User: My target is a Uma2 family endonuclease from Nocardia, and I have a 63-residue minibinder for it.

Target sequence: MGVQAPQMSTGEFEELAGAADRIAEGLRLEFIEGKLSAKPLPDGNHGCIIAWLIRLCLRHRPELWLSASQGLVVGDDRTGRVRPDGVLADAEAFVGQGEWANADSVLMVVEVTSPEEDNDRTHRTGKVRIYATTGISVYLFIDRESREVTVYSGLRAGHYQQVATTSFGAEVALPSPVELALDTGSLEQWVR

Starting binder: MSDEELLNEFIDEILEEMSSSPPKKKRLKKILEESLFYRFLHNEKFAKEFRKLLRDFRRRKRR

This is the structural model for those sequences.
């Protein structure tokens, strides 16, 4: 209810983000509930975690591809723009898509923290909410600082009904439609 | 050149590429400054890595 006026239109955001990308590759801008933000700059360990997930998907669910660079249209009003660290969908779901793809085919999004990332709980809660209201079945959150994996699932009426947090070291099952098992012990090598 | 001057030059270049009118660019500049300056000033790792991006930007501009 306390919806504040957006800082800019979605069209202004997209133009701004496009300009920023052309001038400095690596600056990743997002637009969530009318507010501009910049994502943390990833490091090598962040990249290793994403590569690890890509390998697991290809090995066990080759019909599903995890894309590391696909931006998404988000929100129940479709005015938001996010750049998840990973986007899981059917193979080739994003062939021919532009920078900001429709999220209807997305089965899971992945977010991985960076070591000195701002730990704003409002931003973290906003990500959970925006992915749920977008209709994305599974949200995988990997927290390198706390060494925990959180799986949000059981999506119903724009809310995740199941939230499971597990310390690194245990096997974590990603539910339908993803249906993958993660050996989170592997993540210990990429926390710092 | 100071970090603030580098960031301002970077922001101005972003806005120069946009087709928006000057009044809109002025508003957008303030928003972009608020989003990036805060993070630049309060997160040392972000500032260090972002400074590399700013230096690369400036080197290409000098060509």
């Amino acid at each position: 209810m306390g919806v504040q006026a957006p800082q800019m239109s979605t069209g202004e955001f997209e133009e701004l983000a496009g300009a920023a990308d052309r001038i400095a590759e690596g600056l990743r801008l997002e637009f969530i509930e009318g507010k501009l933000s910049a994502k943390p700059l990833p490091d090598g360990n962040h990249g290793c975690i994403i590569a690890w997930l890509i390998r697991l998907c290809l090995r066990h669910r080759p019909e599903l591809w995890l894309s590391a660079s696909q931006g998404l249209v988000v929100g129940d009003d479709r005015t938001g723009r996010v750049r998840p660290d990973g986007v899981l969908a059917d193979a080739e779901a994003f062939v021919g898509q532009g920078e900001w793809a429709n999220a209807d085919s997305v089965l899971m999004v992945v977010e991985v923290t960076s070591p000195e990332e701002d730990n704003d709980r409002t931003h973290r809660t906003g990500k959970v909410r925006i992915y749920a209201t977008t209709g994305i079945s599974v949200y995988l959150f990997i927290d390198r600082e706390s060494r925990e994996v959180t799986v949000y699932s059981g999506l119903r009426a724009g809310h995740y009904q199941q939230v499971a947090t597990t310390s690194f070291g245990a096997e974590v099952a990603l539910p339908s439609p993803v249906e993958l098992a993660l050996d989170t012990g592997s993540l210990e090598q990429w926390v710092r | 050149m100071s970090d603030e001057e580098l960031l301002n030059e970077f922001i101005d270049e972003i806005l120069e590429e946009m087709s928006s009118s000057p009044p809109k660019k002025k508003r957008l500049k303030k928003i972009l400054e608020e989003s990036l300056f805060y993070r630049f000033l309060h997160n040392e790792k972000f500032a260090k890595e972002f400074r590399k991006l700013l230096r690369d930007f400036r080197r290409r501009k000098r060509r």

What does the site look like?

Model: A target helix presents nonpolar L16, A19, A20 and I23 beside charged E12, E15 and R22. Loops add M8, residues A24 to L27, P40 and L41, and a strand supplies L36 to A38. The binder meets this surface with three helices. All structures and outcomes here are computed rather than measured, so read every binding effect as a prediction.

User: For the first step, S19H+K24N+R39V, which way does binding move?

Model: Sharply downward, in the prediction. In the starting binder, S19 hydrogen-bonds to target E15, K24 grazes target E12, and R39 bonds to the backbone of target A38 and rests against P40. The variant cannot be placed reliably, so contacts do not reveal which replacement is responsible. The start remains the working design.

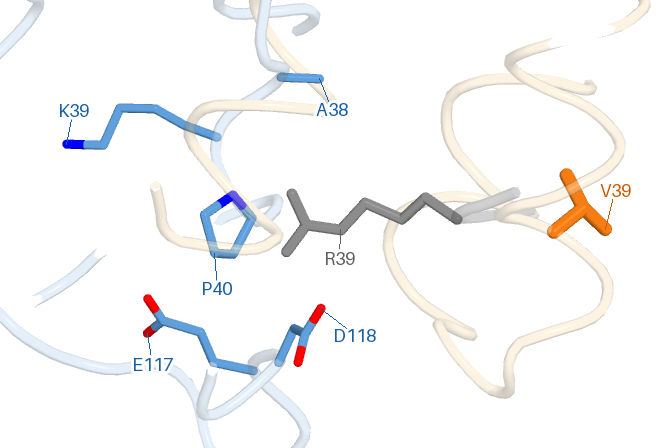
Binder R39V is laid onto the earlier pose near target A38, P40 and E117, with the old side chain gray, the new one orange and target residues blue. Dashes in these pictures mark polar contacts in a single prediction; the text follows the consensus of the predictions, so the two can differ.

User: How would you characterise the effect of L53I?

Model: Neutral: predicted binding is about the same. In the binder's third helix, leucine lies against target G26, whereas isoleucine meets target L41, and binder L36 picks up target L27. This looks like an even trade, and the replacement is not kept.

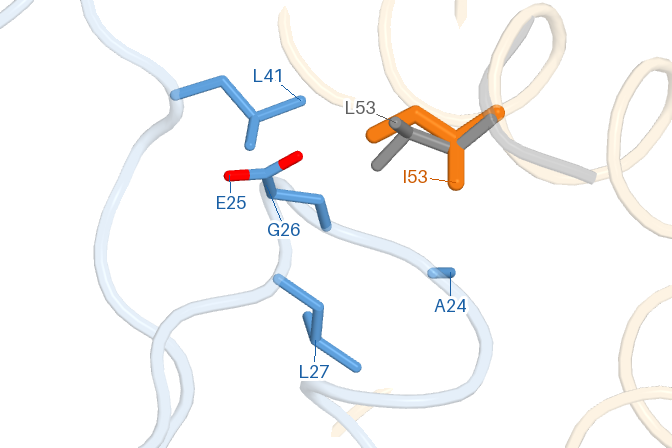
Binder L53I is shown with target G26, L27 and L41.

User: Would M18R make a stronger or weaker binder?

Model: Much weaker, as modelled. M18, in the loop after the binder's first helix, nestles against target E15 and L16. With arginine, no dependable binding arrangement emerges. A charged group may be poorly suited to covering L16, even with a glutamate nearby. M18 stays.

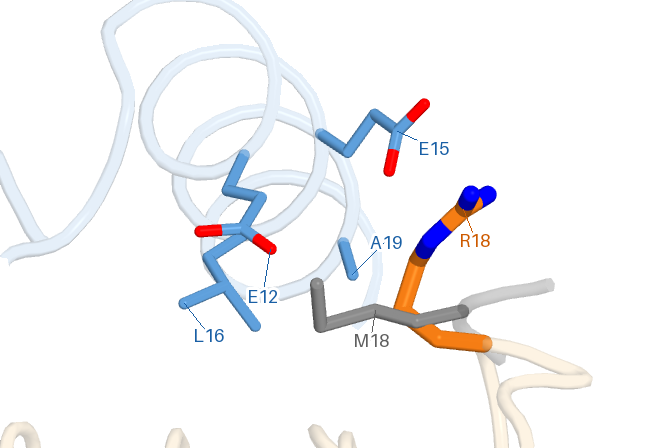
Binder M18R is shown with target E12, E15, L16 and A19.

User: Does S35V weaken the interaction?

Model: No, it is predicted to tighten. Serine in the binder's second helix touches only target L36, while valine lies along the strand from L36 through S37 to A38. Binder L36 also gains target L27, though binder L32 leaves target L16. Valine's branched, nonpolar side chain probably covers the strand more fully than a small hydroxyl. S35V joins the working design.

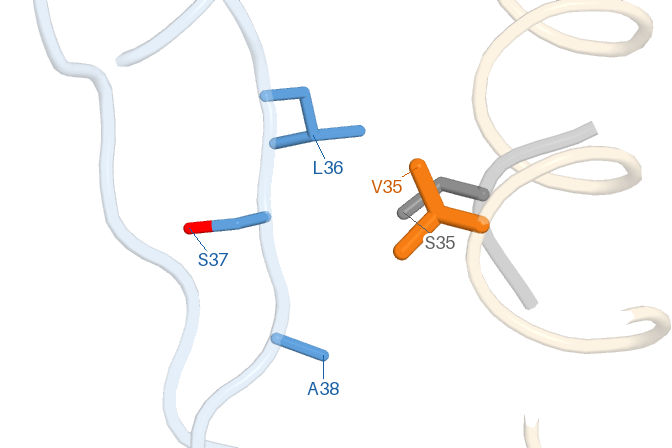
Binder S35V is shown with target L36, S37 and A38.

User: Is S19K positive, negative or null for affinity?

Model: Null, most likely, by the prediction. This binder loop residue loses its side-chain hydrogen bond to target E15 but keeps the backbone one, suggesting that the hydroxyl is dispensable. Serine is retained.

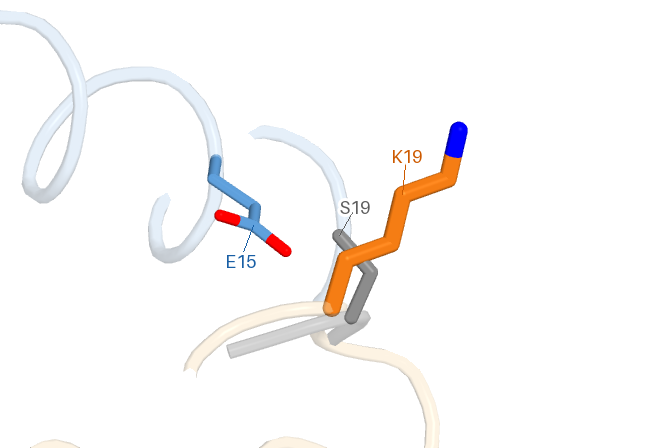
Binder S19K is shown with target E15.

User: In which direction does L28Y move binding?

Model: Neither way, in the model. Leucine in the binder's second helix contacts target M8. Tyrosine keeps that and adds packing and a hydrogen bond with target E12. Among other shifts, however, binder R27 loses its salt bridge to E12 and binder I31 leaves M8, so gains and losses may cancel. It is not adopted.

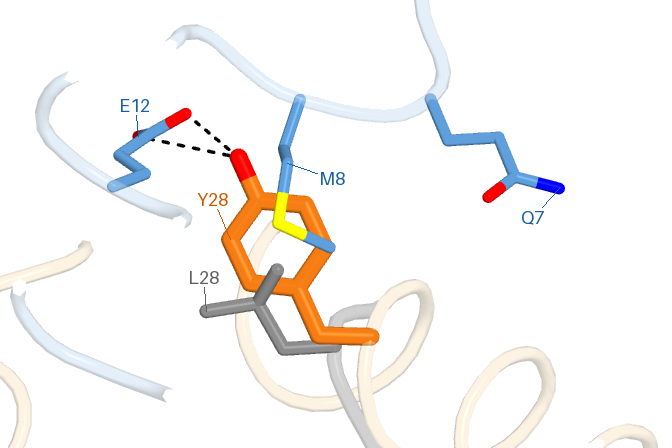
Binder L28Y is shown with target Q7, M8 and E12.

User: What is the effect of I14M+L32Y+F46M?

Model: Very unfavourable: predicted binding suffers greatly. Beforehand, binder I14 sits against target A19, A20 and I23, binder L32 skims target L16 and L36, and binder F46 covers target L41. With all three helices altered, the variant has no trustworthy placement, and no single cause can be identified. The working design stands.

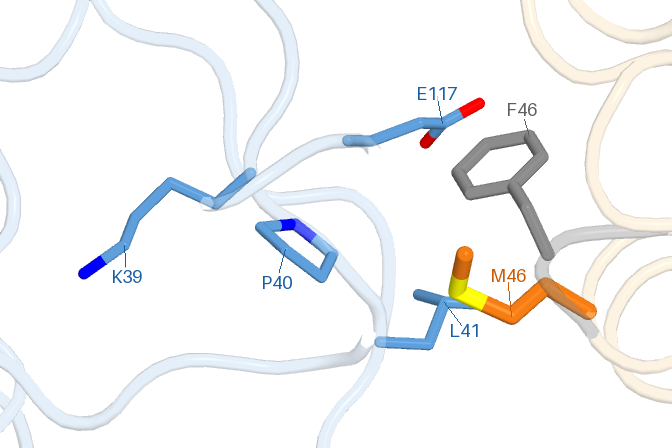
Binder F46M is laid onto the earlier pose near target K39, P40 and L41.

User: Would you call E13R+N43D+F46Y stronger or weaker?

Model: Weaker, by the prediction. Binder position 13 still touches target I23, and Y46 keeps target L41 while adding P40. Binder N43 brushes target P115 to E117, and aspartate brushes only E116. An acid beside that acidic loop could be unwelcome, but the contacts do not clearly explain the decline. None is kept.

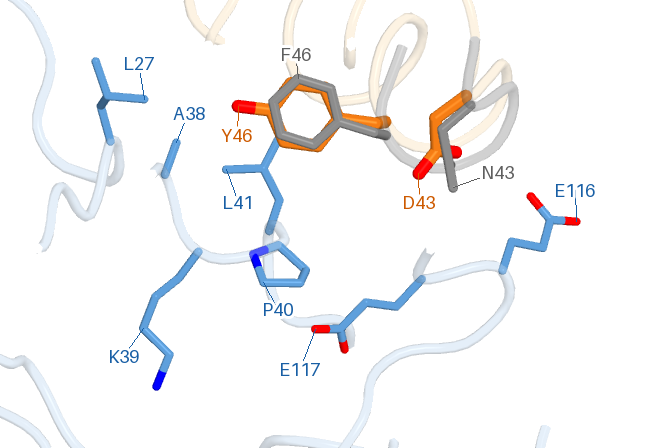
Binder F46Y+N43D is shown with target P40, L41, E116 and E117.

User: Does R39D weaken the interaction?

Model: No, the modelled interaction is essentially unaffected. Arginine in the binder's second helix bonds to the backbone of target A38, leans on A38 and P40, and pairs with E117. Aspartate merely grazes A38, and binder L36 loses target L27. The contacts do not explain why this costs so little. R39 remains.

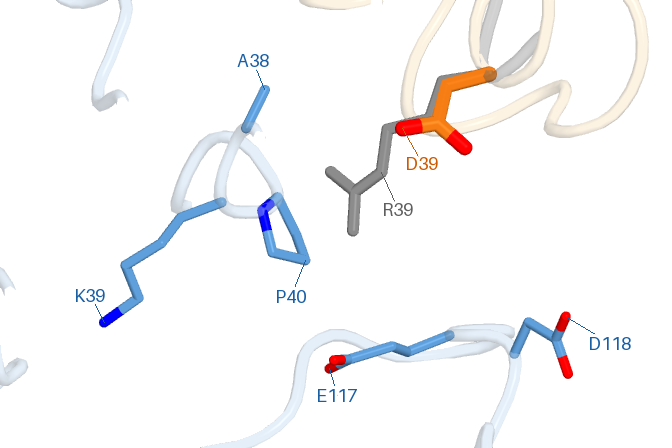
Binder R39D is shown with target A38, P40 and E117.

User: How do you rate F57L for affinity?

Model: Negative is the expectation. Both side chains reach target I23 from the binder's third helix, but with leucine, binder R60 loses its hydrogen bond to that residue's backbone. Binder I14 and E49 also leave target A19 and L41, respectively, although binder L32 regains target L16. The larger ring may help seat the helices, and it stays.

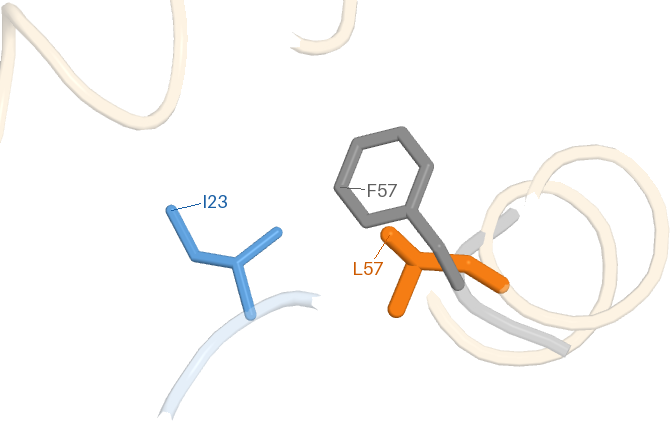
Binder F57L is shown with target I23.

User: Which way does binding go with F50M?

Model: No real change is predicted. Methionine contacts target L27 and L41 from the binder's third helix just as phenylalanine does, so a flexible nonpolar chain seems sufficient here. The working design keeps F50.

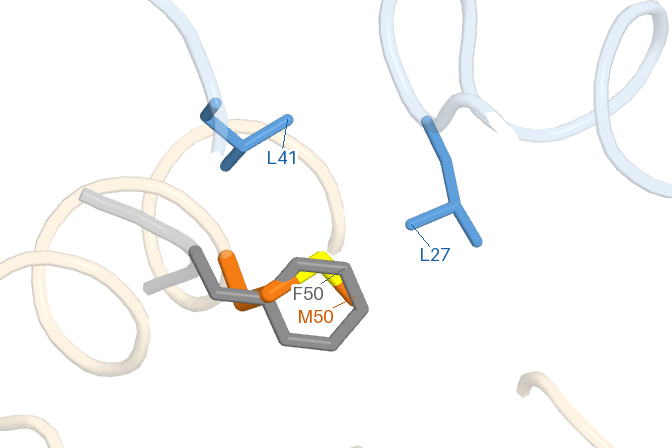
Binder F50M is shown with target L27 and L41.

User: How would you describe the effect of I14S?

Model: Unfavourable: computed binding suffers. Isoleucine in the binder's first helix fits against target A19, A20 and I23, which serine hardly reaches. Binder E13 and E17 also lose target I23. Despite some new contacts nearby, a small polar residue probably leaves this hydrophobic patch poorly covered. I14 stays.

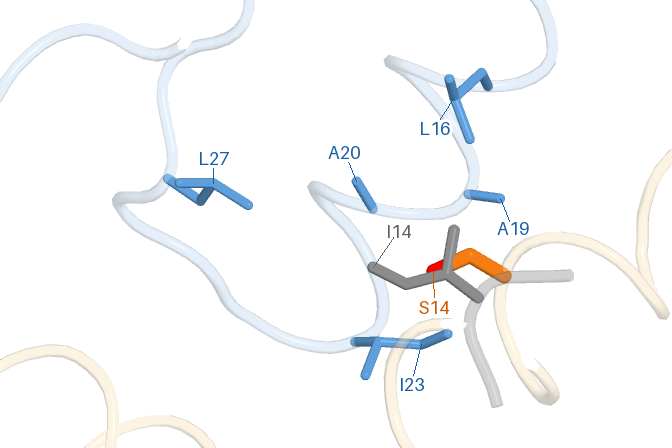
Binder I14S is shown with target L16, A19, A20 and I23.

User: Does L28I give a stronger or weaker binder?

Model: Stronger, as predicted. The side chain moves from target M8 to E12 and L16, while binder R60 loses its bond to the backbone of target I23. Isoleucine is the same size as leucine but branches nearer the backbone, which may fit the target helix better. L28I enters the working design.

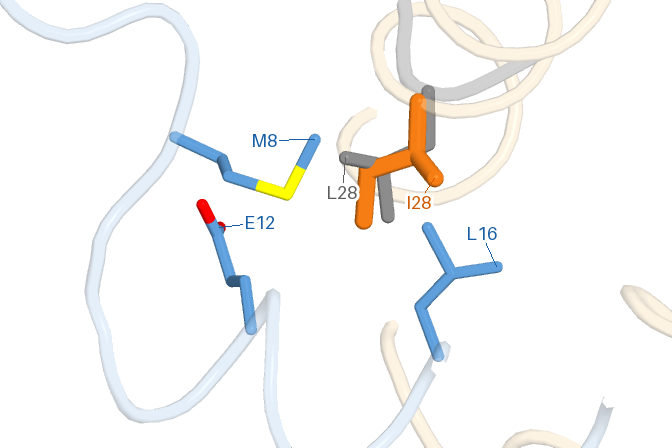
Binder L28I is shown with target M8, E12 and L16.

User: Does R27Y weaken the interaction?

Model: Yes, it does in the model. Arginine in the binder's second helix forms a salt bridge with target E12, whereas tyrosine rests on target Q7. Binder K24 gains contacts with both, but binder S20 loses its hydrogen bonds to target E15. Losing the charge pair plausibly contributes, and R27 is retained.

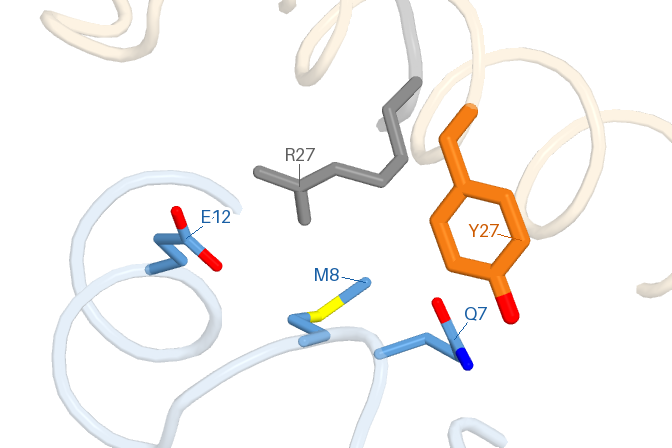
Binder R27Y is shown with target Q7, M8 and E12.

User: Is M18L+K45V+F57Y positive, negative or null?

Model: Negative for predicted affinity, most likely. Binder L18 keeps target E15 and L16, and binder Y57 keeps target I23. In the third helix, binder K45 has a salt bridge to target D43 and a backbone hydrogen bond with E116, though it sits near positive R144. Valine simply lies against target P115 and E116. Binder S20 also loses target E15. The missing polar contacts may matter, but this step isolates no replacement, and all are dropped.

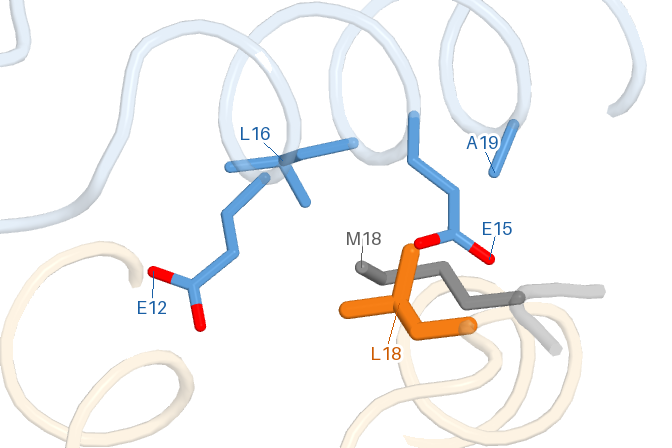
Binder M18L is shown with target E15 and L16.

User: What is the direction for F10I+S19D+I28W?

Model: Steeply downward: modelled binding deteriorates. F10 in the binder's first helix covers target I23, A24 and L27, while isoleucine only skims the first two. Binder D19 keeps its backbone bond but puts a negative charge beside target E15. Binder W28 trades target L16 for M8, and binder R27 loses its pairing with target E12. Lost packing, repulsion and bulk could each contribute. None carries forward.

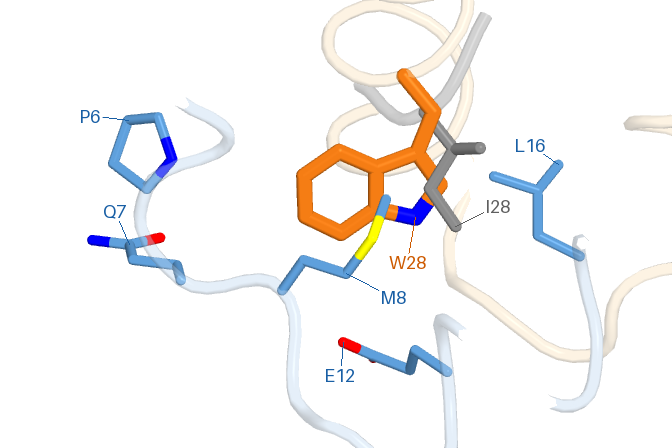
Binder I28W is shown with target M8, E12 and L16.

User: How would you characterise F10M+P23S+L53I?

Model: Favourable: predicted binding improves. Binder I53 keeps target A24, G26 and L27 and adds L41. Binder M10 retains only target A24, and binder position 23 has no consistent contact before or after. Elsewhere, binder K24 pairs with target E12 and binder I28 gains target M8, while binder K45 loses target D43. L53I alone is neutral in the earlier background, so the credit cannot be assigned. All three join the working design.

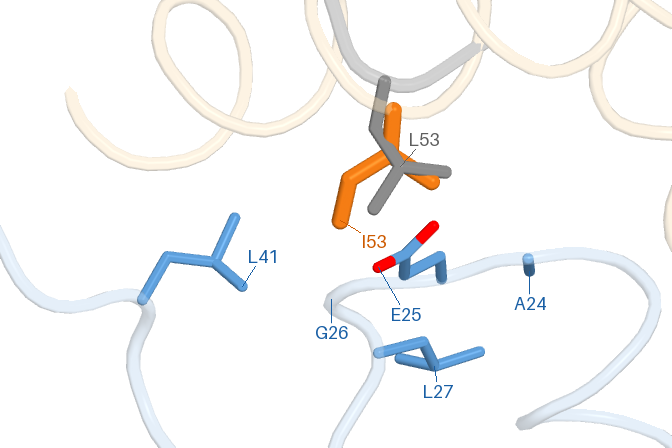
Binder L53I is shown with target A24, G26, L27 and L41.

User: Would M18L+R39E+D56K be stronger or weaker?

Model: Neither; the prediction is comparable to before. Binder L18 preserves contact with target E15 and L16. In the third helix, binder K56 turns a like-charge encounter with target E25 into a salt bridge, but binder E39 gives up the hydrogen bond to target A38. These effects may offset each other or simply be small. The set is not adopted.

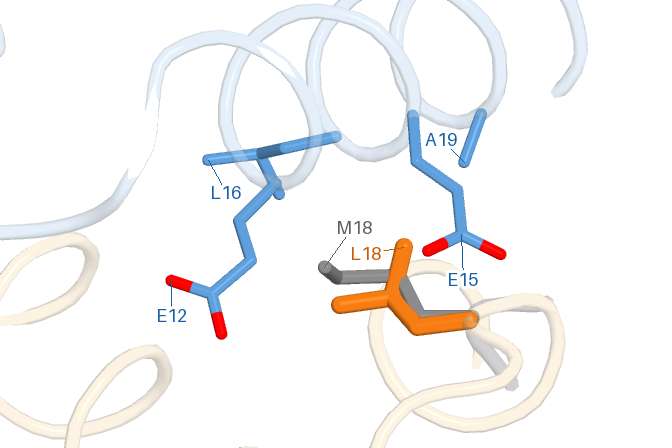
Binder M18L is shown with target E12, E15, L16 and A19.

User: Which design comes out best, and what does this target want?

Model: The best carries F10M+P23S+L28I+S35V+L53I and is predicted to bind far better than the start, with a confidently modelled interface.

Final binder: MSDEELLNEMIDEILEEMSSSPSKKKRIKKILEEVLFYRFLHNEKFAKEFRKILRDFRRRKRR

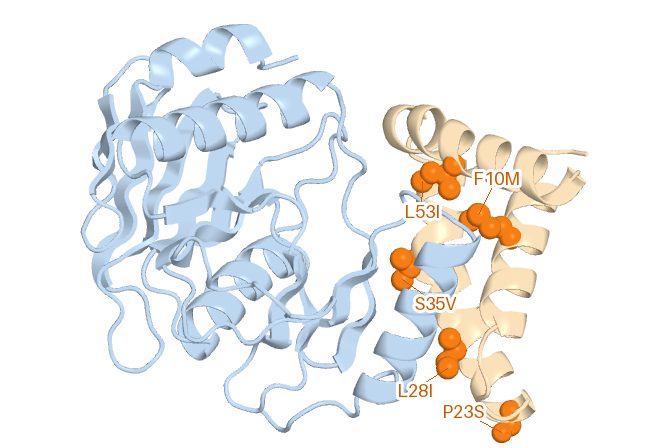
The whole final complex shows the target in pale blue and the binder in pale orange, with side chains that differ from the start as orange spheres.

The predictions favour a well-fitted nonpolar face with charged partners alongside. Against the target helix, they favour binder isoleucines at 14 and 28, a nonpolar residue such as methionine at 18, and phenylalanine at 57. Binder V35 suits the target strand, and a positive residue at binder position 27 suits target E12. Binder F46, F50 and I53 gather around target L41, with methionine tolerated at 50. Binder positions 19 and 39 each tolerate a change that removes polar contacts.

The predictions argue against serine at 14, arginine at 18, tyrosine at 27 and leucine at 57. Tryptophan at 28 and new acids beside target E15 or E116 also merit caution, though that evidence comes only from combined replacements.